# Mutating a nanobody against a Corynebacterium helix-turn-helix regulator

The target is a helix-turn-helix transcriptional regulator from Corynebacterium, possibly a single domain of it: MSTTSDAVIPLPKAADLLGIGRSTAYVAVRKGKFPFPVIHIGSRIVVPVAPLLEALGLDKLPPLPEEEQEPVAA

The starting binder is a 124-residue nanobody: QVQLVESVGGLVQPGDSLRLSCAASGPRFILHLVAWFRQVPGKEREFVSHITSDGRTHYADSVEGRFTISRDSAKRTVYLQMNTLAPEDTAAYYCAALASVFDDDGDESLEISWGQGTLVTVSS

The two are predicted to dock like this:
């Protein structure tokens, strides 16, 4: 299955990648203290991939698990 | 602030092994992710490996099968076991960590911290 790199990922996936709790990530975004850029799309929060890679010193996203059903943030 | 201190690197021969450590210290904090990367002067920094607090690991293709990232049970020190070293592994190695830091009021902030770097030289 061929896929292109995503320009953004959902906040919960960014949290999983970073090894932080999802609630910790949402609280940090709400307080304006999440250390990466975020974009609000209605009730959804997405994180641009390029700044994540740069801050972590990564050339590309590591392989991520297949997407599982995740709760929608309230 | 979380401080990261890498172990002393070294000069080794091709085929040798070397183990680097990255020790974290500071007031109340939780490490979420620790990564190693390396840089040859005049070149861009290159990802080497990372480990998350839940134990997931990833490796750059150039080191997979030769390097192993791990952490101790205290979760305050992360290691990079480098086996079968080759001259192309010569670089300054840096650890970086994403951490939650808690102030006196218990307020949580996420931080990214970097070590000072340690030189690994593989002679030919």
């Amino acid at each position: 299955m061929s896929t292109t790199s995503d320009a953004v990922i959902p906040l919960p996936k960014a949290a999983d990648l970073l090894g932080i709790g999802r609630s910790t990530a949402y609280v940090a975004v709400r307080k304006g203290k999440f250390p990466f850029p975020v974009i609000h799309i209605g009730s959804r929060i997405v994180v641009p991939v390029a700044p994540l890679l740069e801050a972590l010193g990564l050339d590309k996203l590591p392989p991520l698990p297949e997407e599982e059903q995740e709760p929608v943030a309230a | 602030q979380v401080q990261l201190v890498e172990s002393v690197g070294g000069l080794v021969q091709p085929g040798d092994s070397l183990r680097l450590s990255c020790a974290a210290s500071g007031p109340r904090f939780i490490l979420h992710l620790v990564a190693w990367f390396r840089q040859v002067p005049g070149k861009e920094r290159e990802f080497v490996s990372h480990i998350t607090s839940d134990g997931r690991t990833h490796y750059a293709d150039s080191v997979e099968g030769r390097f192993t990232i791990s952490r101790d049970s205290a979760k305050r020190t992360v290691y990079l076991q480098m086996n079968t070293l080759a001259p192309e592994d010569t670089a300054a190695y840096y650890c970086a960590a994403l951490a939650s830091v808690f102030d006196d009021d218990g307020d949580e902030s996420l931080e990214i911290s970097w070590g000072q770097g340690t030189l690994v030289t593989v002679s030919s």

The site combines the target's helical residues D16 to L18, A28, K31 and E54 to L56 with loops around G19, F34 and L58. It offers hydrophobic side chains, exposed backbone and some charge. Numbering runs sequentially along each chain, without an antibody scheme.

Every structure and binding effect described here is inferred by computation rather than observed. Each mutant is made from the running best and compared with it. Mutations always refer to the binder.

## The target's G19 loop and hydrophobic surface

T52N+R56L leaves the binder's predicted hold on the target far looser than that of the starting design. In CDR2, T52 packs on target G19 and R56 hydrogen-bonds to the backbone of target D16. The mutant has no reliable pose. Leucine cannot supply that side-chain hydrogen bond, but either mutation could be responsible.

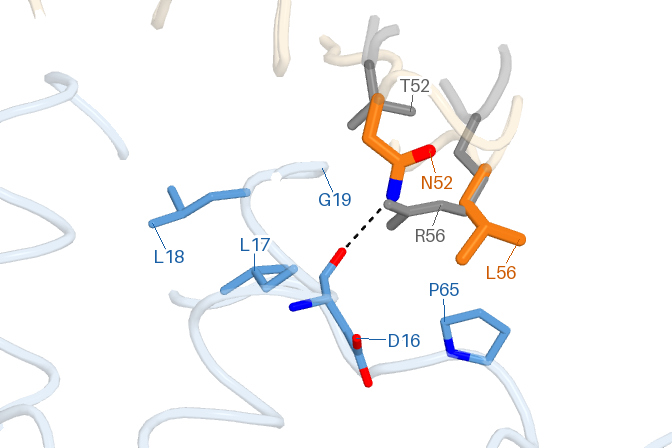
T52N+R56L near target D16, L17, L18 and G19, with old side chains gray, new ones orange and target residues blue. These views use one predicted model apiece and draw its polar contacts as dashes; only those that persist from model to model count as bonds in the text.

Logged against the running best, L33K+L110I is predicted to be far worse. L33 in CDR1 rests on target L18 and L56, while L110 in CDR3 lies against target I20, A28, F34 and P35. Again no dependable pose emerges. A charge between leucines is a plausible cost, though this pair cannot establish it.

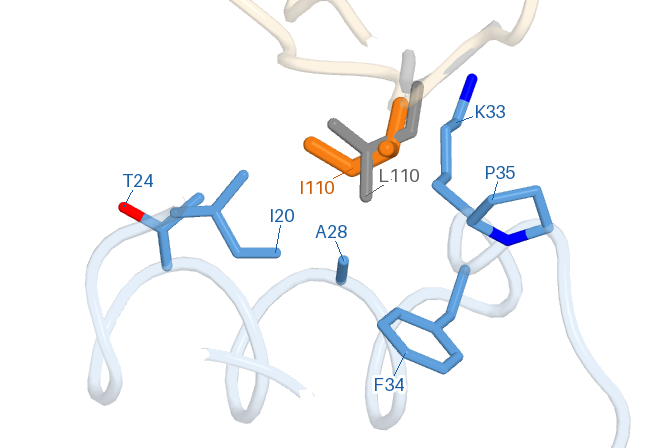
L110I beside target I20, A28, F34 and P35.

A35V+L110I is evaluated next and helps predicted binding, becoming the running best. A35 in CDR1 has no steady contact, whereas the larger valine reaches target L58. I110 keeps target I20, A28 and P35, gives up F34, and forms a backbone-to-backbone hydrogen bond with target K33. Binder L98 also gains target I20 and F36. The credit cannot be divided, but L110I is evidently tolerable here, which casts suspicion on L33K in the previous mutant.

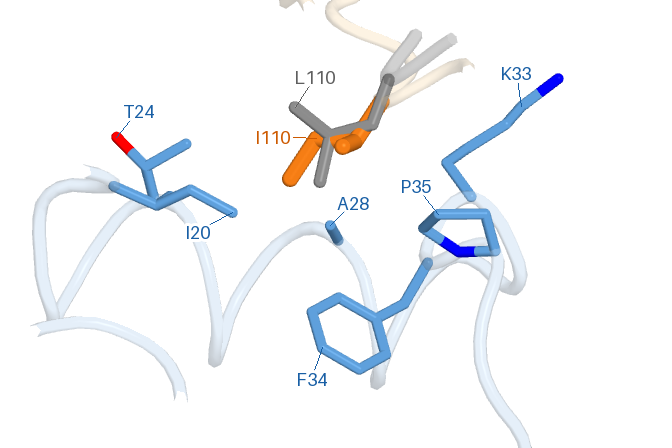
L110I with target I20, A28, K33 and P35.

## CDR2 and CDR3 across the site

Our model suggests that H50K+S53T hinders recognition of the target. In CDR2, K50 keeps the histidine's packing on target P62 and adds a hydrogen bond to the backbone of target L17. Position 53 only grazes target G19 with either residue, and framework F37 gains target L56. The contacts do not explain the decline.

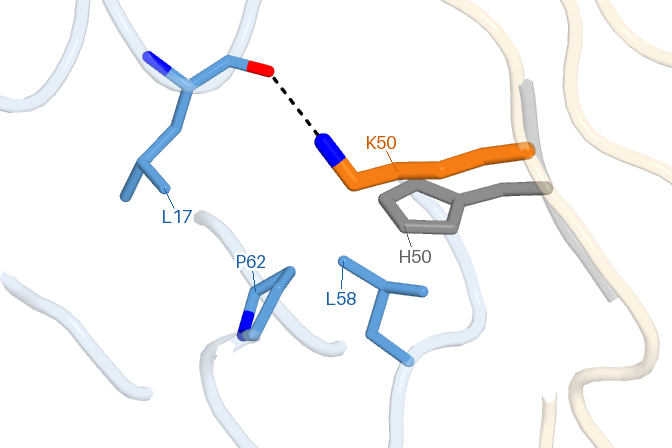
H50K near target L17, L58 and P62.

Once T52I+I112F is introduced, the nanobody becomes a tighter binder in the prediction, and this mutant is the new running best. I52 brushes target L17 and G19 as threonine did, and now L18 too. In CDR3, position 112 moves from target P35 and F36 to A55.

The surrounding contacts also shift. Binder F47 and H50 pack on target L56, and H50 hydrogen-bonds to its backbone while leaving target P62. Binder L33 loses target L18, and framework R45 loses its hydrogen bond to the target E54 backbone. Closer seating around target L56 may account for the gain, which belongs to the pair.

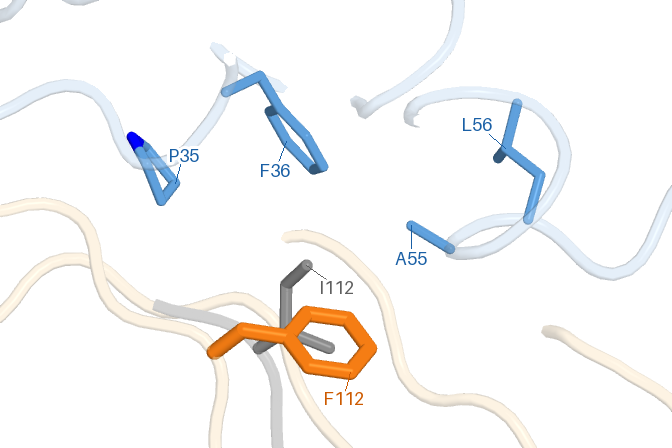
I112F among target P35, F36, A55 and L56.

L98I+D107F leaves the modelled grip far looser than that of the running best. L98 in CDR3 spans target L18, I20 and F36, but isoleucine, which branches closer to the backbone, retains only F36. F107 loses the aspartate's salt bridge with target K31 and finds no steady replacement. Both losses could matter.

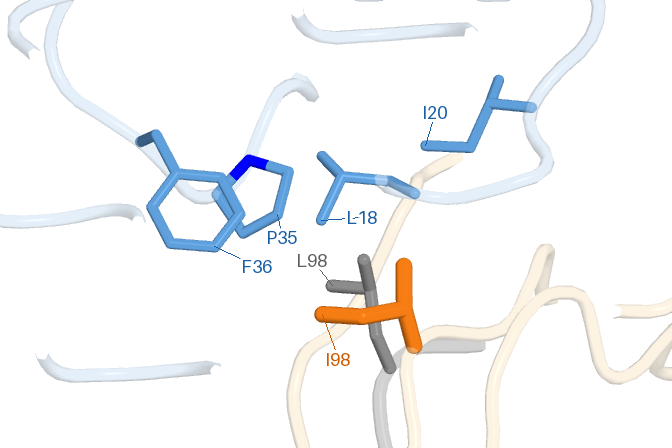
L98I beside target L18, I20 and F36.

The entry for S53G+D107F reads far worse in predicted binding than the running best. S53 hydrogen-bonds to the backbone of target G19, and glycine has no side chain to do so. F107 merely skims target K31, with no charge to pair with it. Two mutants containing D107F have now fared badly, although neither isolates it.

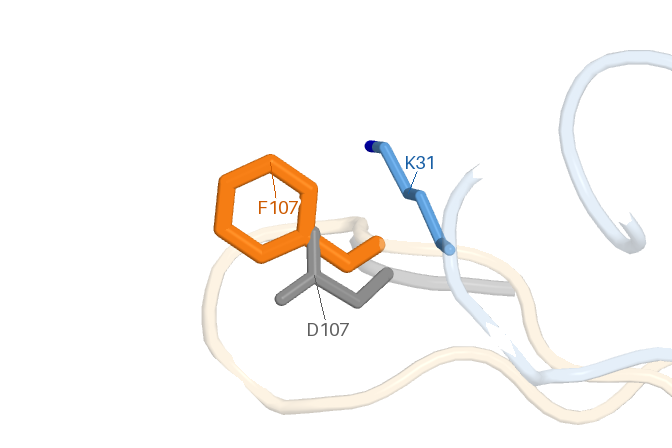
D107F next to target K31.

## CDR2 along the target's L56 to P62 stretch

On evaluation, H58Y hurts computed binding. The CDR2 histidine packs on target L58, while tyrosine packs on target P62 instead. The longer ring may fit less well against the leucine, and the proline contact apparently does not compensate.

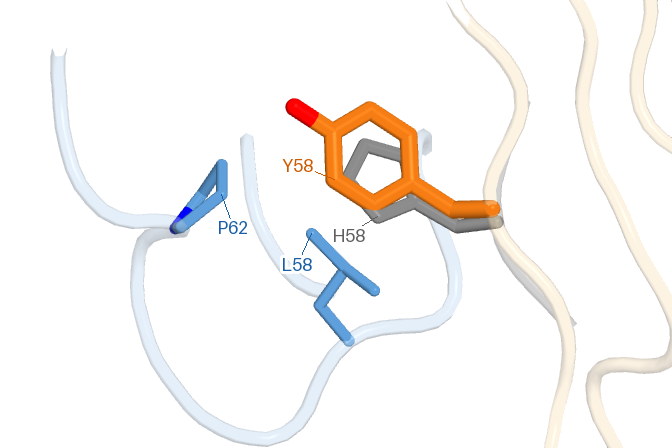
H58Y with target L58 and P62.

The model indicates that H50F weakens recognition. H50 packs on target L56 and L58 and hydrogen-bonds to the L56 backbone. Phenylalanine has no ring nitrogen for that bond and lies on target P62 instead. Binder L33 and F37 gain packing, while F47, H58 and S109 lose some. Histidine's combination of a flat ring and a polar atom seems to suit this spot better than a purely hydrophobic ring.

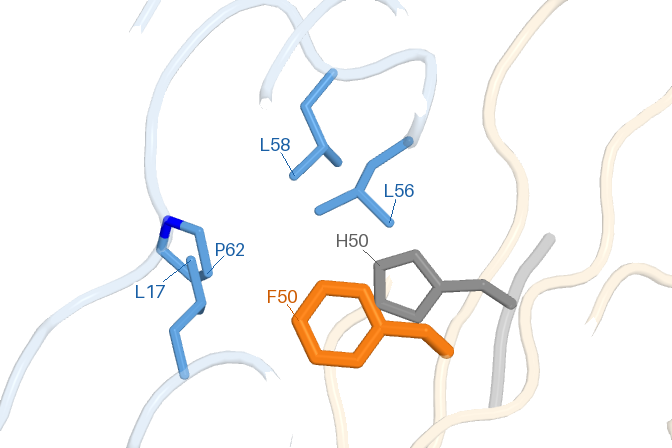
H50F near target L56, L58 and P62.

## Contacts around the target's G19, T24 and K33

With I52T+S100E in place, the nanobody is expected to be a far weaker binder. Restoring threonine removes the light contacts of I52 with target L17, L18 and G19, and binder H50 loses target L58. In CDR3, E100 packs on target T24, which serine only brushes, but gains no salt bridge. Lost hydrophobic cover or an unpaired charge could each contribute.

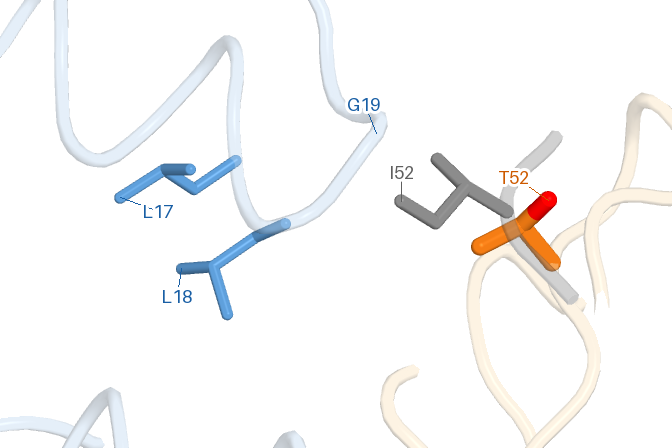
I52T beside target L17, L18 and G19.

V35I+S109Y makes the predicted hold much looser than that of the running best. V35 now lies lightly against target A55 and L56, and isoleucine packs on A55. In CDR3, Y109 packs on target K33 just as serine does. Both side chains grow, so crowding is possible, but the contacts give no clear reason for so large a drop.

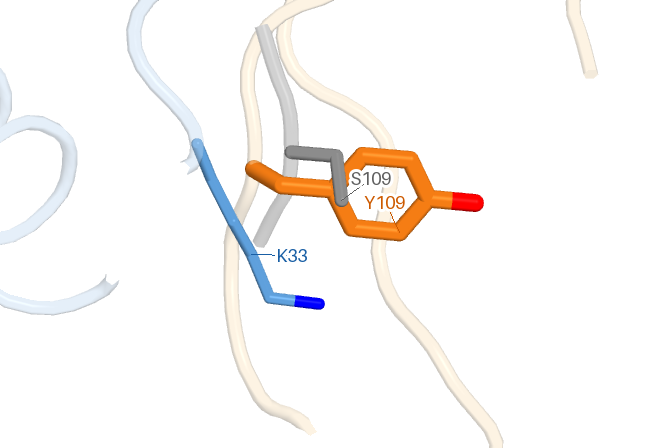
S109Y against target K33.

Compared with the running best, S53T is logged as worse for predicted binding. The serine's hydrogen bond to the target G19 backbone gives way to a faint contact. Threonine still has a hydroxyl, but its added methyl may keep that group from lining up. This mutation may also have contributed to the decline of H50K+S53T.

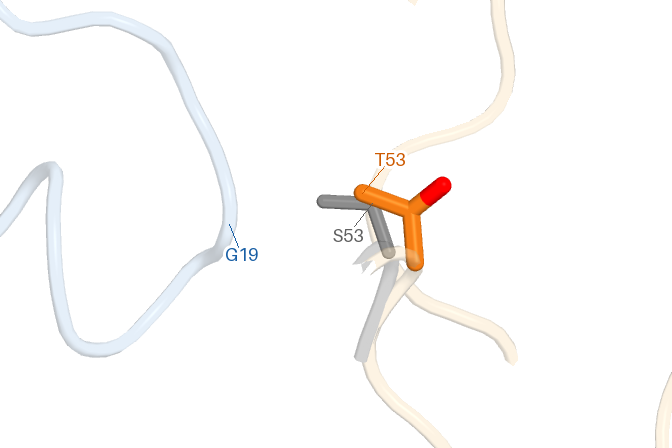
S53T at target G19.

Binding is assessed for S109D, which greatly hurts it in the model. Aspartate trades the serine's packing on target K33 for a salt bridge with target K31. Binder H58 gains target P62, but neighboring I110 loses its backbone hydrogen bond with target K33. Target K31 already has a partner in binder D107, and reaching for it may pull CDR3 out of position. A new salt bridge need not repay what it disturbs.

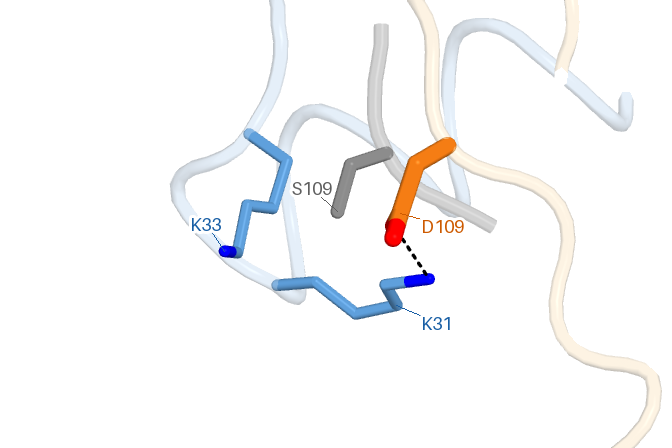
S109D with target K31 and K33.

## The target's L18, A55 and L56 surface

Our model suggests that L33I impairs recognition of the target. Isoleucine keeps the leucine's contact with target L56 and adds L18, but adjacent binder H32 stops packing on target G19. Branching near the backbone may disturb this part of CDR1 enough to outweigh the extra contact.

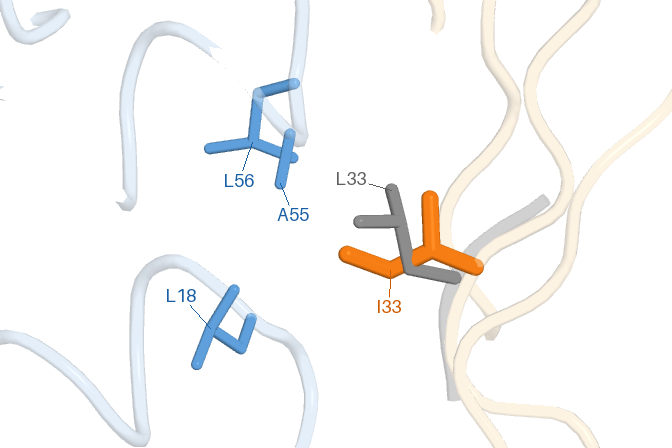
L33I near target L18, A55 and L56.

Once L98K is made, the nanobody becomes a much weaker binder by prediction. The leucine sits against target L18, I20 and F36, and the mutant yields no trustworthy pose. Burying a charged amine among these hydrophobic side chains would cost it its water without offering an acidic partner, a likely reason for the drop.

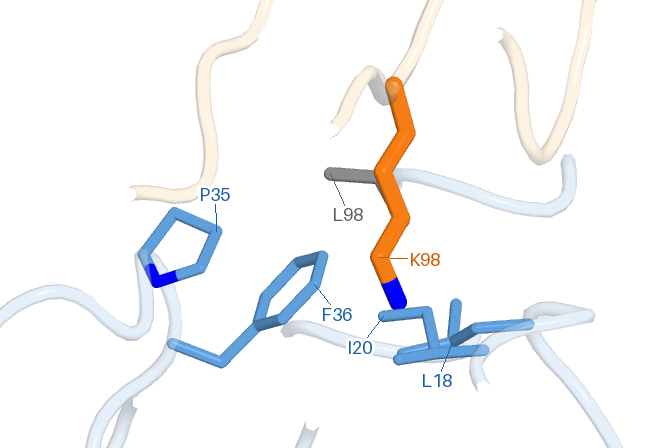
L98K laid onto the earlier design's pose, among target L18, I20 and F36.

L33F leaves the computed hold tighter than that of the running best, and is carried forward. Where leucine reaches only target L56, phenylalanine covers target L18, A55 and L56. Framework F37 also gains target G57. Isoleucine reached L18 as well, so the advantage probably lies in a broad ring that spans the patch while leaving the packing of binder H32 intact.

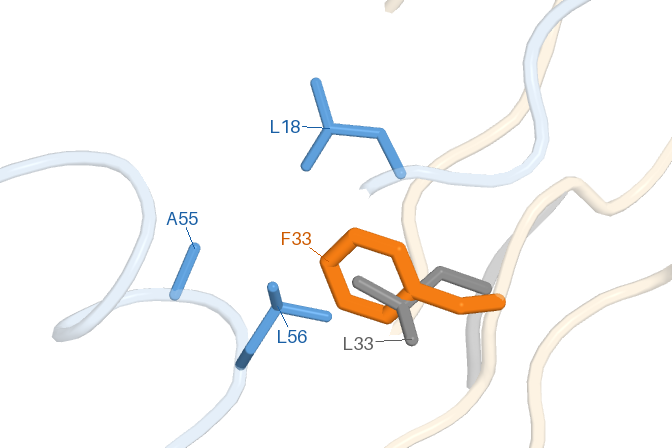
L33F against target L18, A55 and L56.

Against this running best, F33S+H50M is entered as far worse in the prediction. S33 hydrogen-bonds to the target L18 backbone but surrenders the ring's packing. M50 only brushes target L17 and L18, losing the histidine's hydrogen bond and its packing on target L56 and L58. Binder H58 also leaves target L58, while R56 gains target P65. The pair uncovers target L56 from both positions, which the new contacts seem unable to offset.

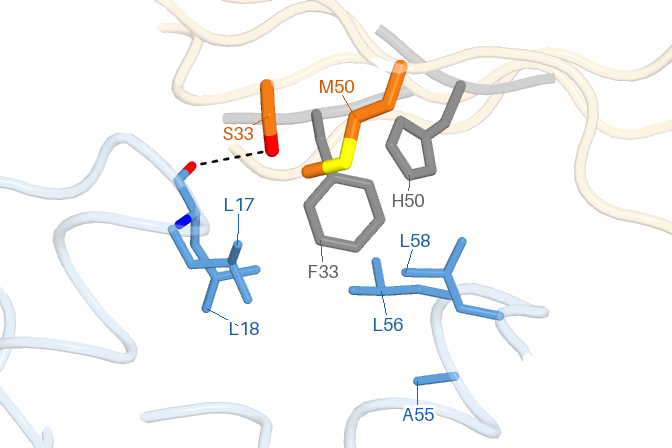
F33S+H50M near target L17, L18, A55, L56 and L58.

Evaluation of I52T+G55R shows a large loss in predicted binding. T52 gives up the isoleucine's light contacts with target L17, L18, G19 and L56. Position 55 in CDR2 has no steady contact before or after. Binder F37, H50 and I110 lose packing on target G57, L58 and I20, respectively. Replacing glycine may strain the loop, so I52T cannot take the blame alone.

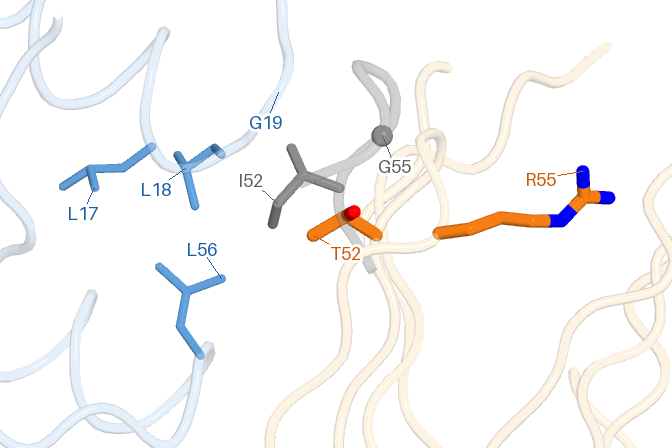
I52T+G55R beside target L17, L18, G19 and L56.

According to the model, H50W+L98R severely hinders recognition, and no convincing pose is found. Tryptophan is much bulkier than the histidine fitted against target L56 and L58. Arginine brings a charge to the position facing target L18, I20 and F36. The result echoes L98K, though the two mutations cannot be separated.

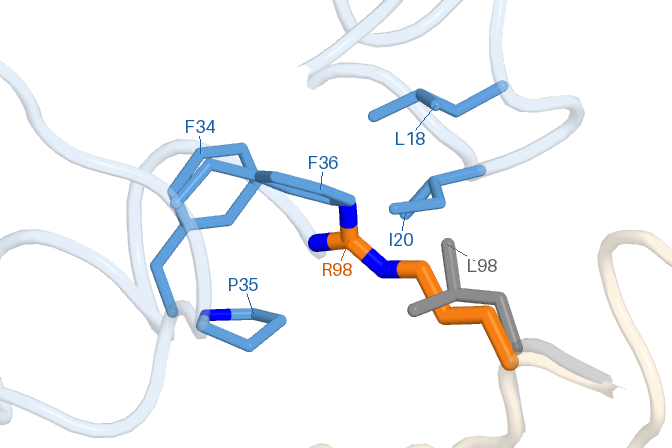
L98R laid onto the earlier design's pose, near target L18, I20 and F36.

## The interface as a whole

The overall best carries L33F+A35V+T52I+L110I+I112F. It is predicted to bind far better than the starting design, with a confidently modelled interface.

Its sequence is: QVQLVESVGGLVQPGDSLRLSCAASGPRFILHFVVWFRQVPGKEREFVSHIISDGRTHYADSVEGRFTISRDSAKRTVYLQMNTLAPEDTAAYYCAALASVFDDDGDESIEFSWGQGTLVTVSS

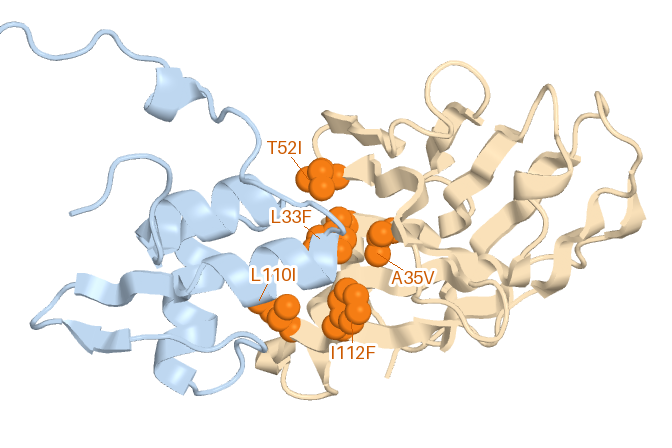
The final complex, with the target pale blue, the binder pale orange and the side chains that differ from the start as orange spheres.

The predictions favor well-fitted hydrophobic side chains at the core. Binder F33 spans target L18, A55 and L56, and L98 meets target L18, I20 and F36. Binder I110 covers target I20, A28 and P35, F112 rests on target A55, and framework F37 and F47 line the target's L56 and G57. The models also favor V35 and I52, though these, like I110 and F112, arrive in pairs and are not individually established.

Around that core, the predictions favor polar groups that reach the target's backbone. Histidine at binder position 50 pairs with target L56, and serine at 53 with target G19. The best design also keeps hydrogen bonds from binder H32, R56 and the I110 backbone to target G19, D16 and K33, respectively, along with the salt bridge from binder D107 to target K31. Histidine is preferred to tyrosine at binder position 58, and serine to aspartate at 109.

On the binder, the predictions argue against positive charge at 98 and probably 33, against branching near the backbone at 33 and 53, and against a purely hydrophobic ring at 50. They also disfavor adding a contact at the expense of a neighbor's packing or backbone hydrogen bond.